Substitutions in a nanobody directed at a host attachment protein

The target was the host attachment protein from Gammaproteobacteria.

Target sequence: MKEHHTTWLLVLDSTTCRFYEYTKNKISLINEIQHPENKLKDIEITSDKPGRYKSTSPAHGTYSQESDPKEIQIENFSKEIAKILEHDNAVHAYEKLILVAPPHMNGLLQKHINKQVKQSIAHNIDKDLIHFSESQLLDYLKEELKIH

Starting nanobody sequence: EVQLVESGGGLVQPGGSLRLSCAASGFTFSNFNMYWVRQAPGKGLEWVSEIRSSNGSTKYPQSVRGRFTISRDNAKNTLYLQMNSLRPEDTAVYYCAKPLGVAFNVDRVLENGVRGQGTLVTVSS

A model of the two together, with the target as the first chain:
């Protein structure tokens, strides 16, 4: 009567997120999403303006650290991934989640996922394994987590 | 905000052809599988086609297979449906649809997807 106890594996970095189904001793790609990274010249417009001090008080807490275009784009990518995980959690597409991401991206993702998704995380691995094949991922997980 | 705007519907004779378009905005179009669904007068929603984001592969129910072709242009954020050999039973409002997640399958697009306002296709003599 109980349906699927599906475990998902997410392997991501700041440009790519791959969603895998992990069942028994098999890893199968569900989908891949990519950061819409356009290094079009439009980005230089933010660096050409010396009007960074538009005569208003710069001590106003309007520092541009949080408005760094690259960091904003990476954080927006983490928000998109979080929304996907929340929707698919709500429809019970997975019960357990294994996350594999570099520390910064992992931190951003943790910041944006809701409590239900957090409760589904069985393992959280701070590694950049985006270049691993499915067989390399399976071998890694068997050794690292003692999963058969 | 996600927006989907369908166009290209109209009145056509049986055996005729139409091409529908769907302009998408407010999300990264290239990351999502996309769907066409339809609703005939007085009927429920019916899935019509799927195109996958990863490799562009397509899927159709038997009722339209061989007659309808879904395609996408990721550079223009536009989804298309080419409908050939139209029949009176193809009369419906046609919607393009975006899934809410990546586990979304054709059976669930009718319940848990974002749709536009639709475009009416009438196939009549």
């Amino acid at each position: 009567m109980k349906e699927h106890h599906t475990t998902w594996l997410l392997v991501l970095d700041s440009t790519t997120c791959r969603f895998y189904e992990y069942t028994k001793n098999k890893i199968s790609l569900i989908n891949e999403i990519q950061h819409p990274e356009n290094k079009l010249k439009d980005i230089e417009i933010t660096s050409d303006k010396p009007g960074r001090y538009k005569s208003t008080s710069p001590a106003h807490g309007t520092y541009s650290q949080e408005s760094d275009p690259k960091e904003i784009q990476i954080e927006n990518f983490s928000k998109e991934i979080a929304k996907i995980l929340e929707h698919d959690n709500a429809v019970h597409a997975y019960e357990k989640l294994i996350l594999v991401a570099p520390p910064h991206m992992n931190g951003l993702l943790q910041k944006h996922i809701n409590k239900q998704v957090k409760q589904s995380i069985a393992h959280n691995i701070d590694k950049d394994l985006i270049h691993f094949s499915e067989s390399q991922l399976l071998d890694y997980l068997k050794e690292e987590l003692k999963i058969h | 905000e996600v927006q989907l705007v369908e166009s290209g519907g109209g009145l056509v004779q049986p055996g005729g052809s139409l091409r529908l378009s769907c302009a998408a905005s407010g999300f990264t179009f290239s990351n999502f599988n996309m769907y066409w669904v339809r609703q005939a007068p007085g009927k429920g929603l019916e899935w019509v086609s799927e195109i996958r984001s990863s490799n562009g592969s397509t899927k159709y129910p038997q009722s339209v297979r061989g007659r309808f072709t879904i395609s996408r242009d990721n550079a223009k954020n536009t989804l298309y449906l080419q409908m050939n050999s139209l029949r009176p039973e193809d009369t419906a409002v046609y919607y393009c649809a975006k899934p809410l997640g990546v586990a979304f399958n054709v059976d669930r697009v009718l319940e848990n997807g974002v749709r536009g306002q639709g475009t009416l296709v009438t196939v009549s003599s």

Every structure and effect described here was computed, and none was measured.

The first mutant carried V102Y in the binder's CDR3 (residues are numbered sequentially along each chain). V102 rested against target W8, F19, N31 and I84, and its backbone formed a hydrogen bond to target D88. With V102Y on the binder, predicted binding fell below that of the starting design, which served as the reference until a mutant outranked it. The tyrosine mutant could not be placed reliably, perhaps because the ring needed more room than the site offered.

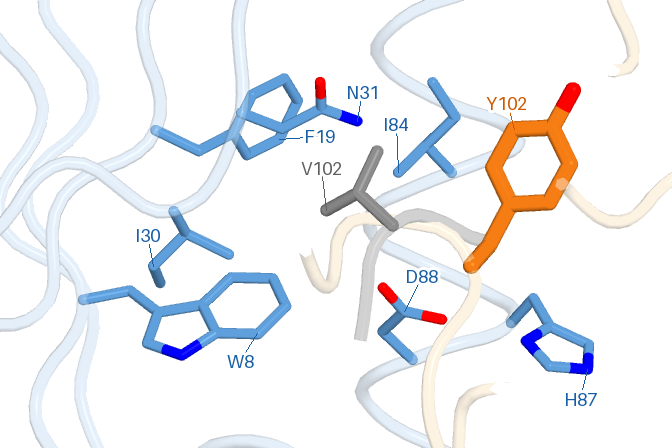
V102Y is shown with target W8, F19, N31, I84 and D88, the old side chain in gray, the new one in orange and the target's residues in blue. In every panel, a dashed line is a polar contact in that particular model; the text goes by what most predictions agree on, which may be fewer bonds.

A103P altered the neighboring alanine, which touched target W8 and made its own backbone hydrogen bond to target D88. This mutant was expected to bind far more loosely than the reference, and its position on the target was uncertain. Proline lacks an amide hydrogen and restricts the backbone, so it may have removed that bond or distorted the loop.

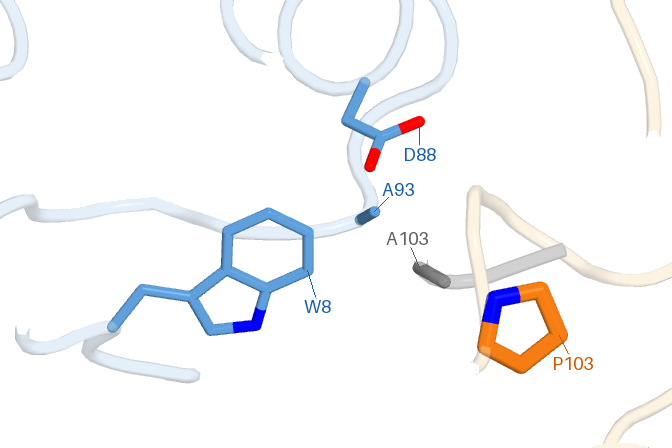
A103P is shown with target W8, D88 and A93.

G101I placed a branched side chain on a CDR3 glycine that only grazed I84, H87 and D88 of the target helix. The predicted outcome was a large loss of affinity, and no dependable complex emerged. Glycine probably let the loop lie close to the helix, or adopt a turn unfavorable to isoleucine.

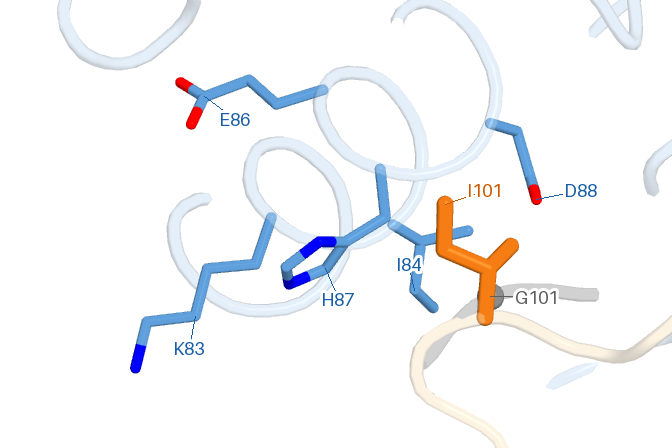
G101I is laid onto the reference pose beside target I84, H87 and D88.

L100Q exchanged the CDR3 leucine that lay against target H87 for a polar residue of similar size. Computed binding dropped far below that of the reference. The mutant had no well-defined placement, but an amide would plausibly cover the histidine ring less well than leucine and be harder to withdraw from water.

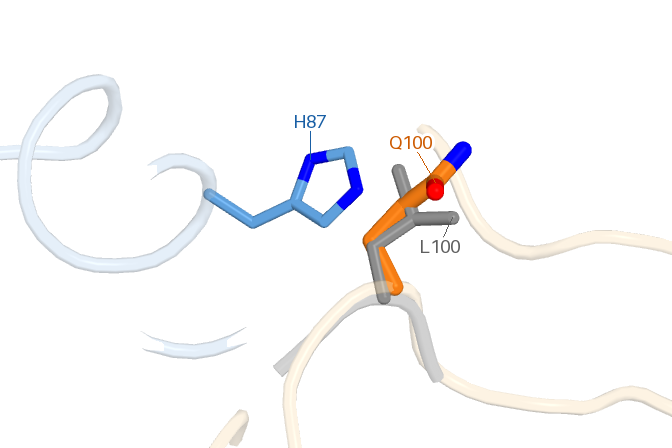
L100Q is laid onto the reference pose beside target H87.

V102I added one methylene group to the binder valine seated among target W8, F19, N31 and I84. The mutant was modelled as a looser binder than the reference, with an unresolved orientation. Since isoleucine kept the hydrophobic, branched character of valine, size was the likely difficulty.

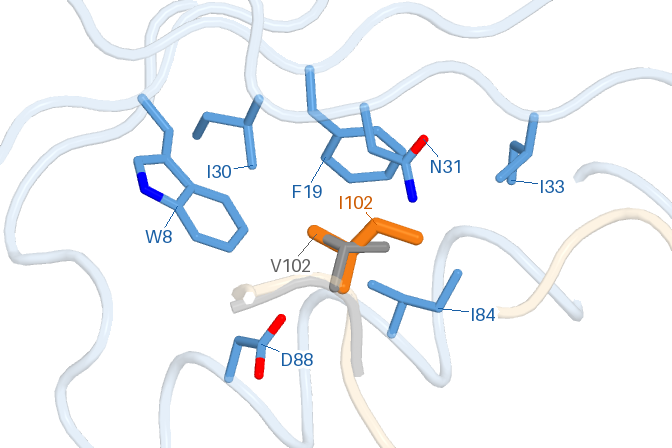
V102I is shown among target W8, F19, N31, I33 and I84.

S54T added a methyl group to a CDR2 serine that made only glancing contact with target N31. The prediction was a gain of affinity. T54 lay against N31 and E32 on the target strand, and the binder's own N31 acquired a backbone hydrogen bond to target N31. The extra carbon probably improved the fit along the strand while preserving the hydroxyl group. The S54T mutant became the reference.

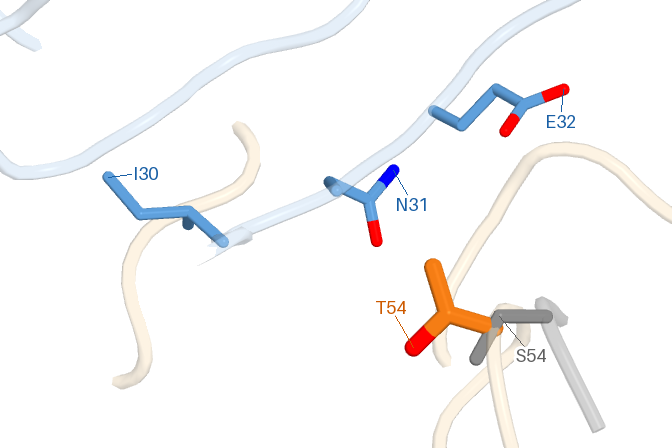
S54T is shown with target I30, N31 and E32.

N31L changed the binder's CDR1 asparagine. Besides its backbone bond to target N31, this residue contacted target I33 and Q34 and hydrogen-bonded to the Q34 backbone. With N31L on the binder, predicted binding went down sharply, and no trustworthy arrangement was obtained. Leucine approximates asparagine in shape, which suggested that the polar amide was what mattered.

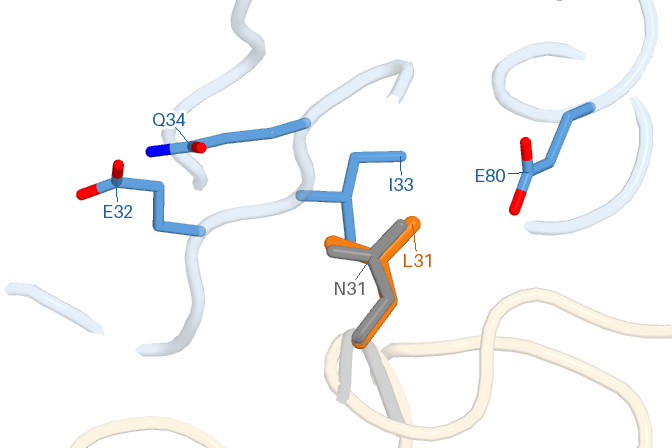
Binder N31L is laid onto the reference pose near target E32, I33, Q34 and E80.

N31V put a shorter, branched residue in place of the same binder asparagine, which lay along target I33 and Q34. This mutant was expected to bind much more weakly than the reference. Its contacts could not be assigned, although valine would have had no side-chain group to bond with the target's Q34 backbone.

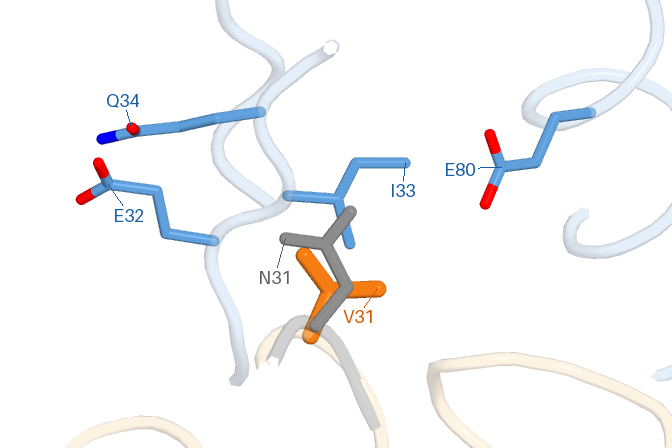
Binder N31V is overlaid on the reference pose with target E32, I33, Q34 and E80.

L100P replaced the binder leucine that covered target H87 with proline. The computed result was a large loss of affinity, without a credible binding geometry. Proline may have fallen short of the histidine or bent CDR3, and so, like glutamine, failed to reproduce the leucine's nonpolar contact.

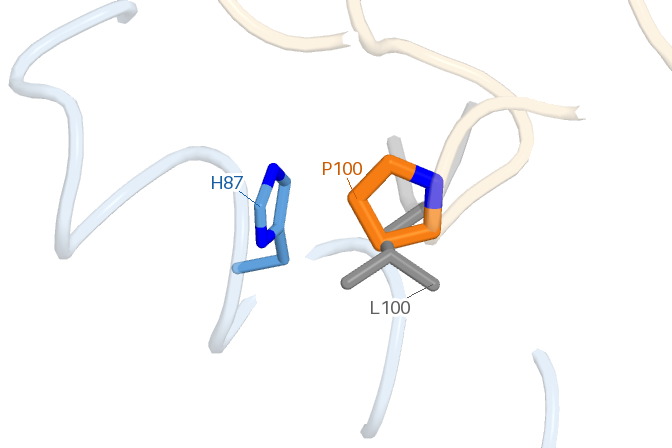
L100P is overlaid on the reference pose with target H87.

N31I introduced isoleucine where the binder's asparagine met target N31, I33 and Q34. Modelled binding was far lower than for the reference, and the complex was poorly defined. Leucine, valine and isoleucine differed in shape yet fared alike, pointing to the missing side-chain hydrogen bond as a likely common cause.

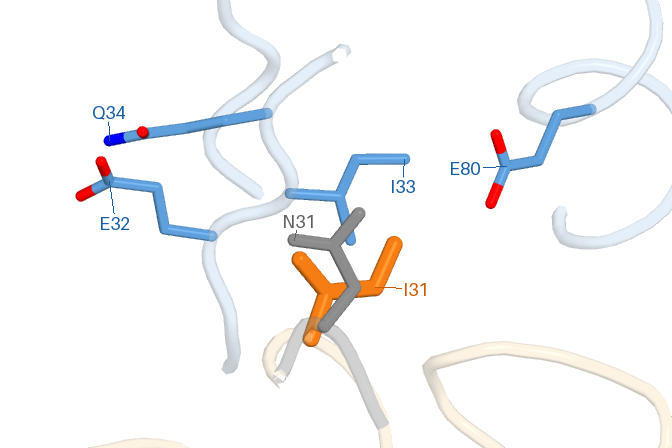
Binder N31I is superimposed on the reference pose near target E32, I33, Q34 and E80.

F32R brought a positive charge into CDR1. The phenylalanine had leaned on target I84 in the starting design, but in the reference it merely brushed target E80. The mutant was predicted to be a far looser binder and could not be positioned with confidence. So slight a contact did not explain the result, though the ring may have supported the shape of the binder's loops.

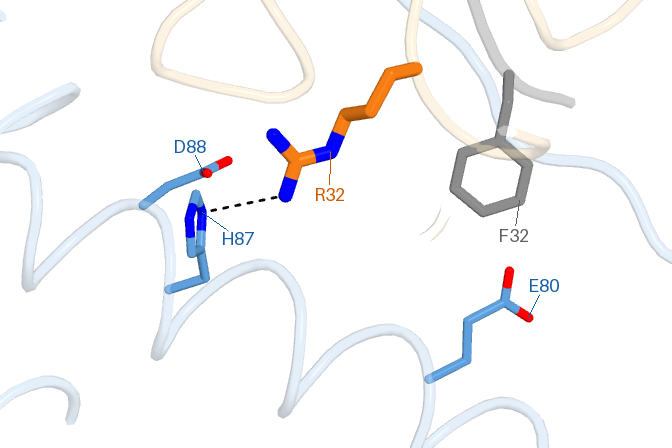
F32R is shown with target E80, H87 and D88.

V102W substituted tryptophan for the CDR3 valine that contacted target W8, F19, N31 and I84. The predicted outcome was a loss of affinity, and the binder shifted on the target. W102 touched target F19, N31, E32, I33 and I84, but not W8, and made backbone hydrogen bonds to target N31 and D88. Binder N33 gained a hydrogen bond to target N31, binder T54 gained one to the target's E32 backbone, and binder A103 reached target F19. Binder N31, however, lost its bonds to target N31 and Q34 and its contact with target I33. The bulky ring apparently displaced CDR1 at a cost that the new contacts did not repay.

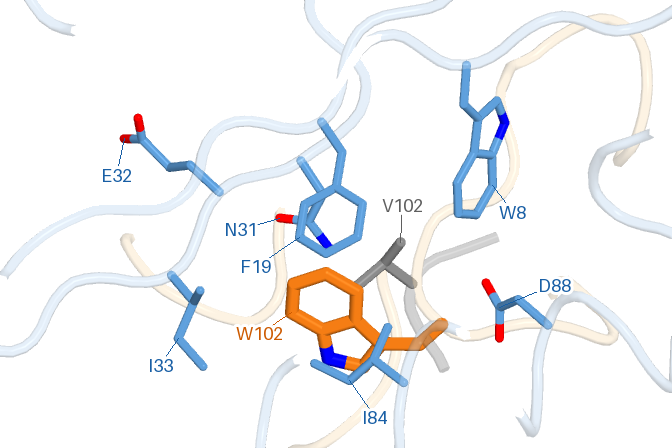
V102W is shown among target W8, F19, N31, E32, I33, I84 and D88.

R108V replaced a long, charged CDR3 side chain that rested on V91 of the target helix. With this substitution, predicted binding rose above that of the reference. V108 rested on the same residue, so the contacts alone did not account for the gain. A compact hydrocarbon may have suited the nonpolar V91 better than a flexible cation did. R108V was carried forward with S54T in the new reference.

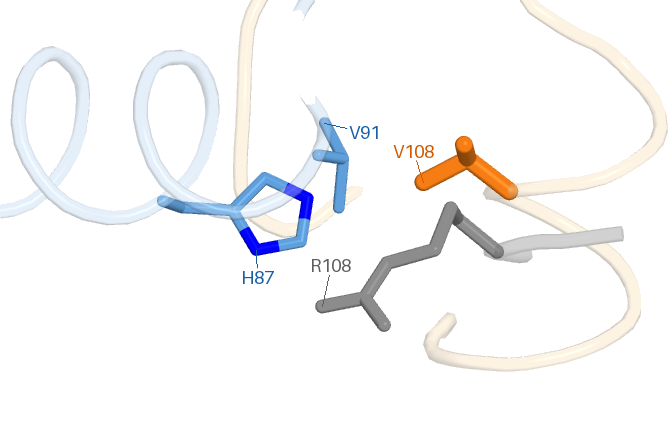
R108V is shown with target H87 and V91.

A103I enlarged the binder alanine that lay against target W8. The mutant was expected to bind far less tightly than the reference, and its placement remained doubtful. Taken with the proline mutant, this suggested that the space beside W8 accommodated little more than a methyl group.

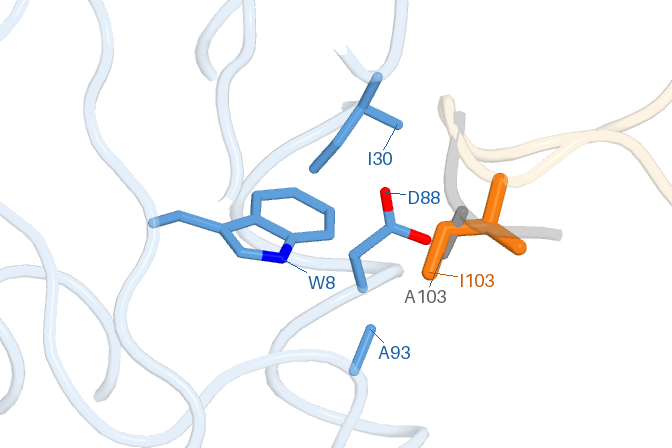
A103I is shown with target W8, I30, D88 and A93.

N112D converted an amide to a carboxylate at a CDR3 position that only skimmed target H87 and V91. The computed outcome was a gain of affinity. D112 settled against target H87 and formed a hydrogen bond with it, while binder F32 gained contact with target I33. A carboxylate is a strong hydrogen-bond acceptor and probably made a better partner for the histidine, particularly if the ring was protonated. N112D was retained.

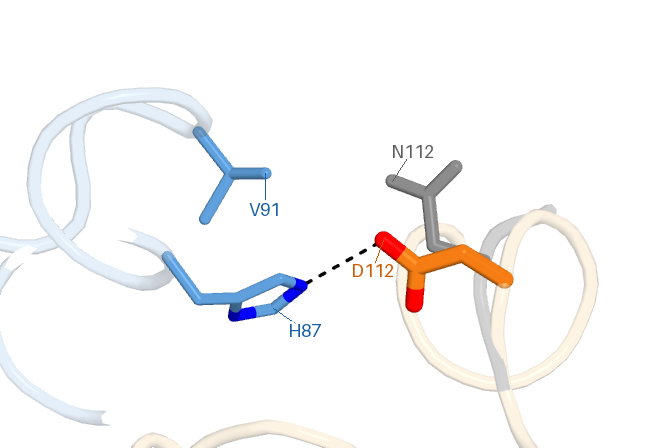
N112D is shown with target H87 and V91.

The best design of the series was S54T/R108V/N112D, which ranked far above the starting nanobody and had a confidently predicted interface.

Final nanobody sequence: EVQLVESGGGLVQPGGSLRLSCAASGFTFSNFNMYWVRQAPGKGLEWVSEIRSTNGSTKYPQSVRGRFTISRDNAKNTLYLQMNSLRPEDTAVYYCAKPLGVAFNVDVVLEDGVRGQGTLVTVSS

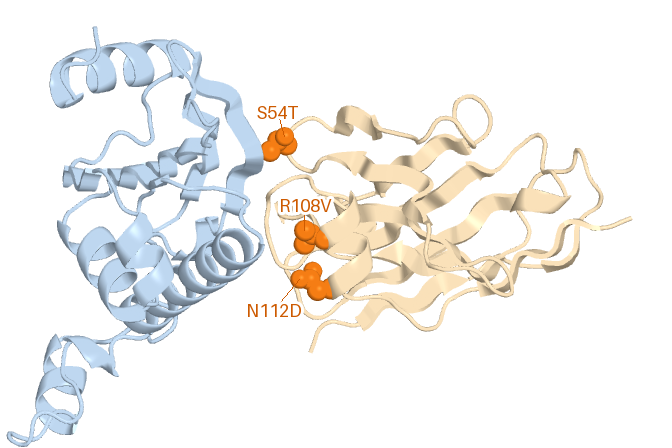
The whole final complex is shown with the target in pale blue, the binder in pale orange and the side chains of T54, V108 and D112 as orange spheres.

The predictions favored a binder that engaged both the target strand from L29 to Q34 and the helix bearing I84, H87, D88 and V91. Along the strand they favored hydrogen-bonding side chains: asparagine at binder position 31 for the backbone of target Q34, and threonine at 54, whose added bulk lay against target L29 and N31 in the final complex. Binder R52 and S53 also bonded to the target's I30 backbone and to its N31, respectively, although neither was varied.

Between strand and helix, the predictions favored small CDR3 residues, with glycine at 101, valine at 102 among target W8, F19, N31 and I84, and alanine at 103 against target W8. On the helix they favored leucine at 100 and aspartate at 112 as partners for target H87, and a compact nonpolar residue at 108 for target V91. They disfavored larger side chains at binder positions 101 to 103, proline at 100 or 103, glutamine at 100, aliphatic residues at 31, and arginine in place of the phenylalanine at 32.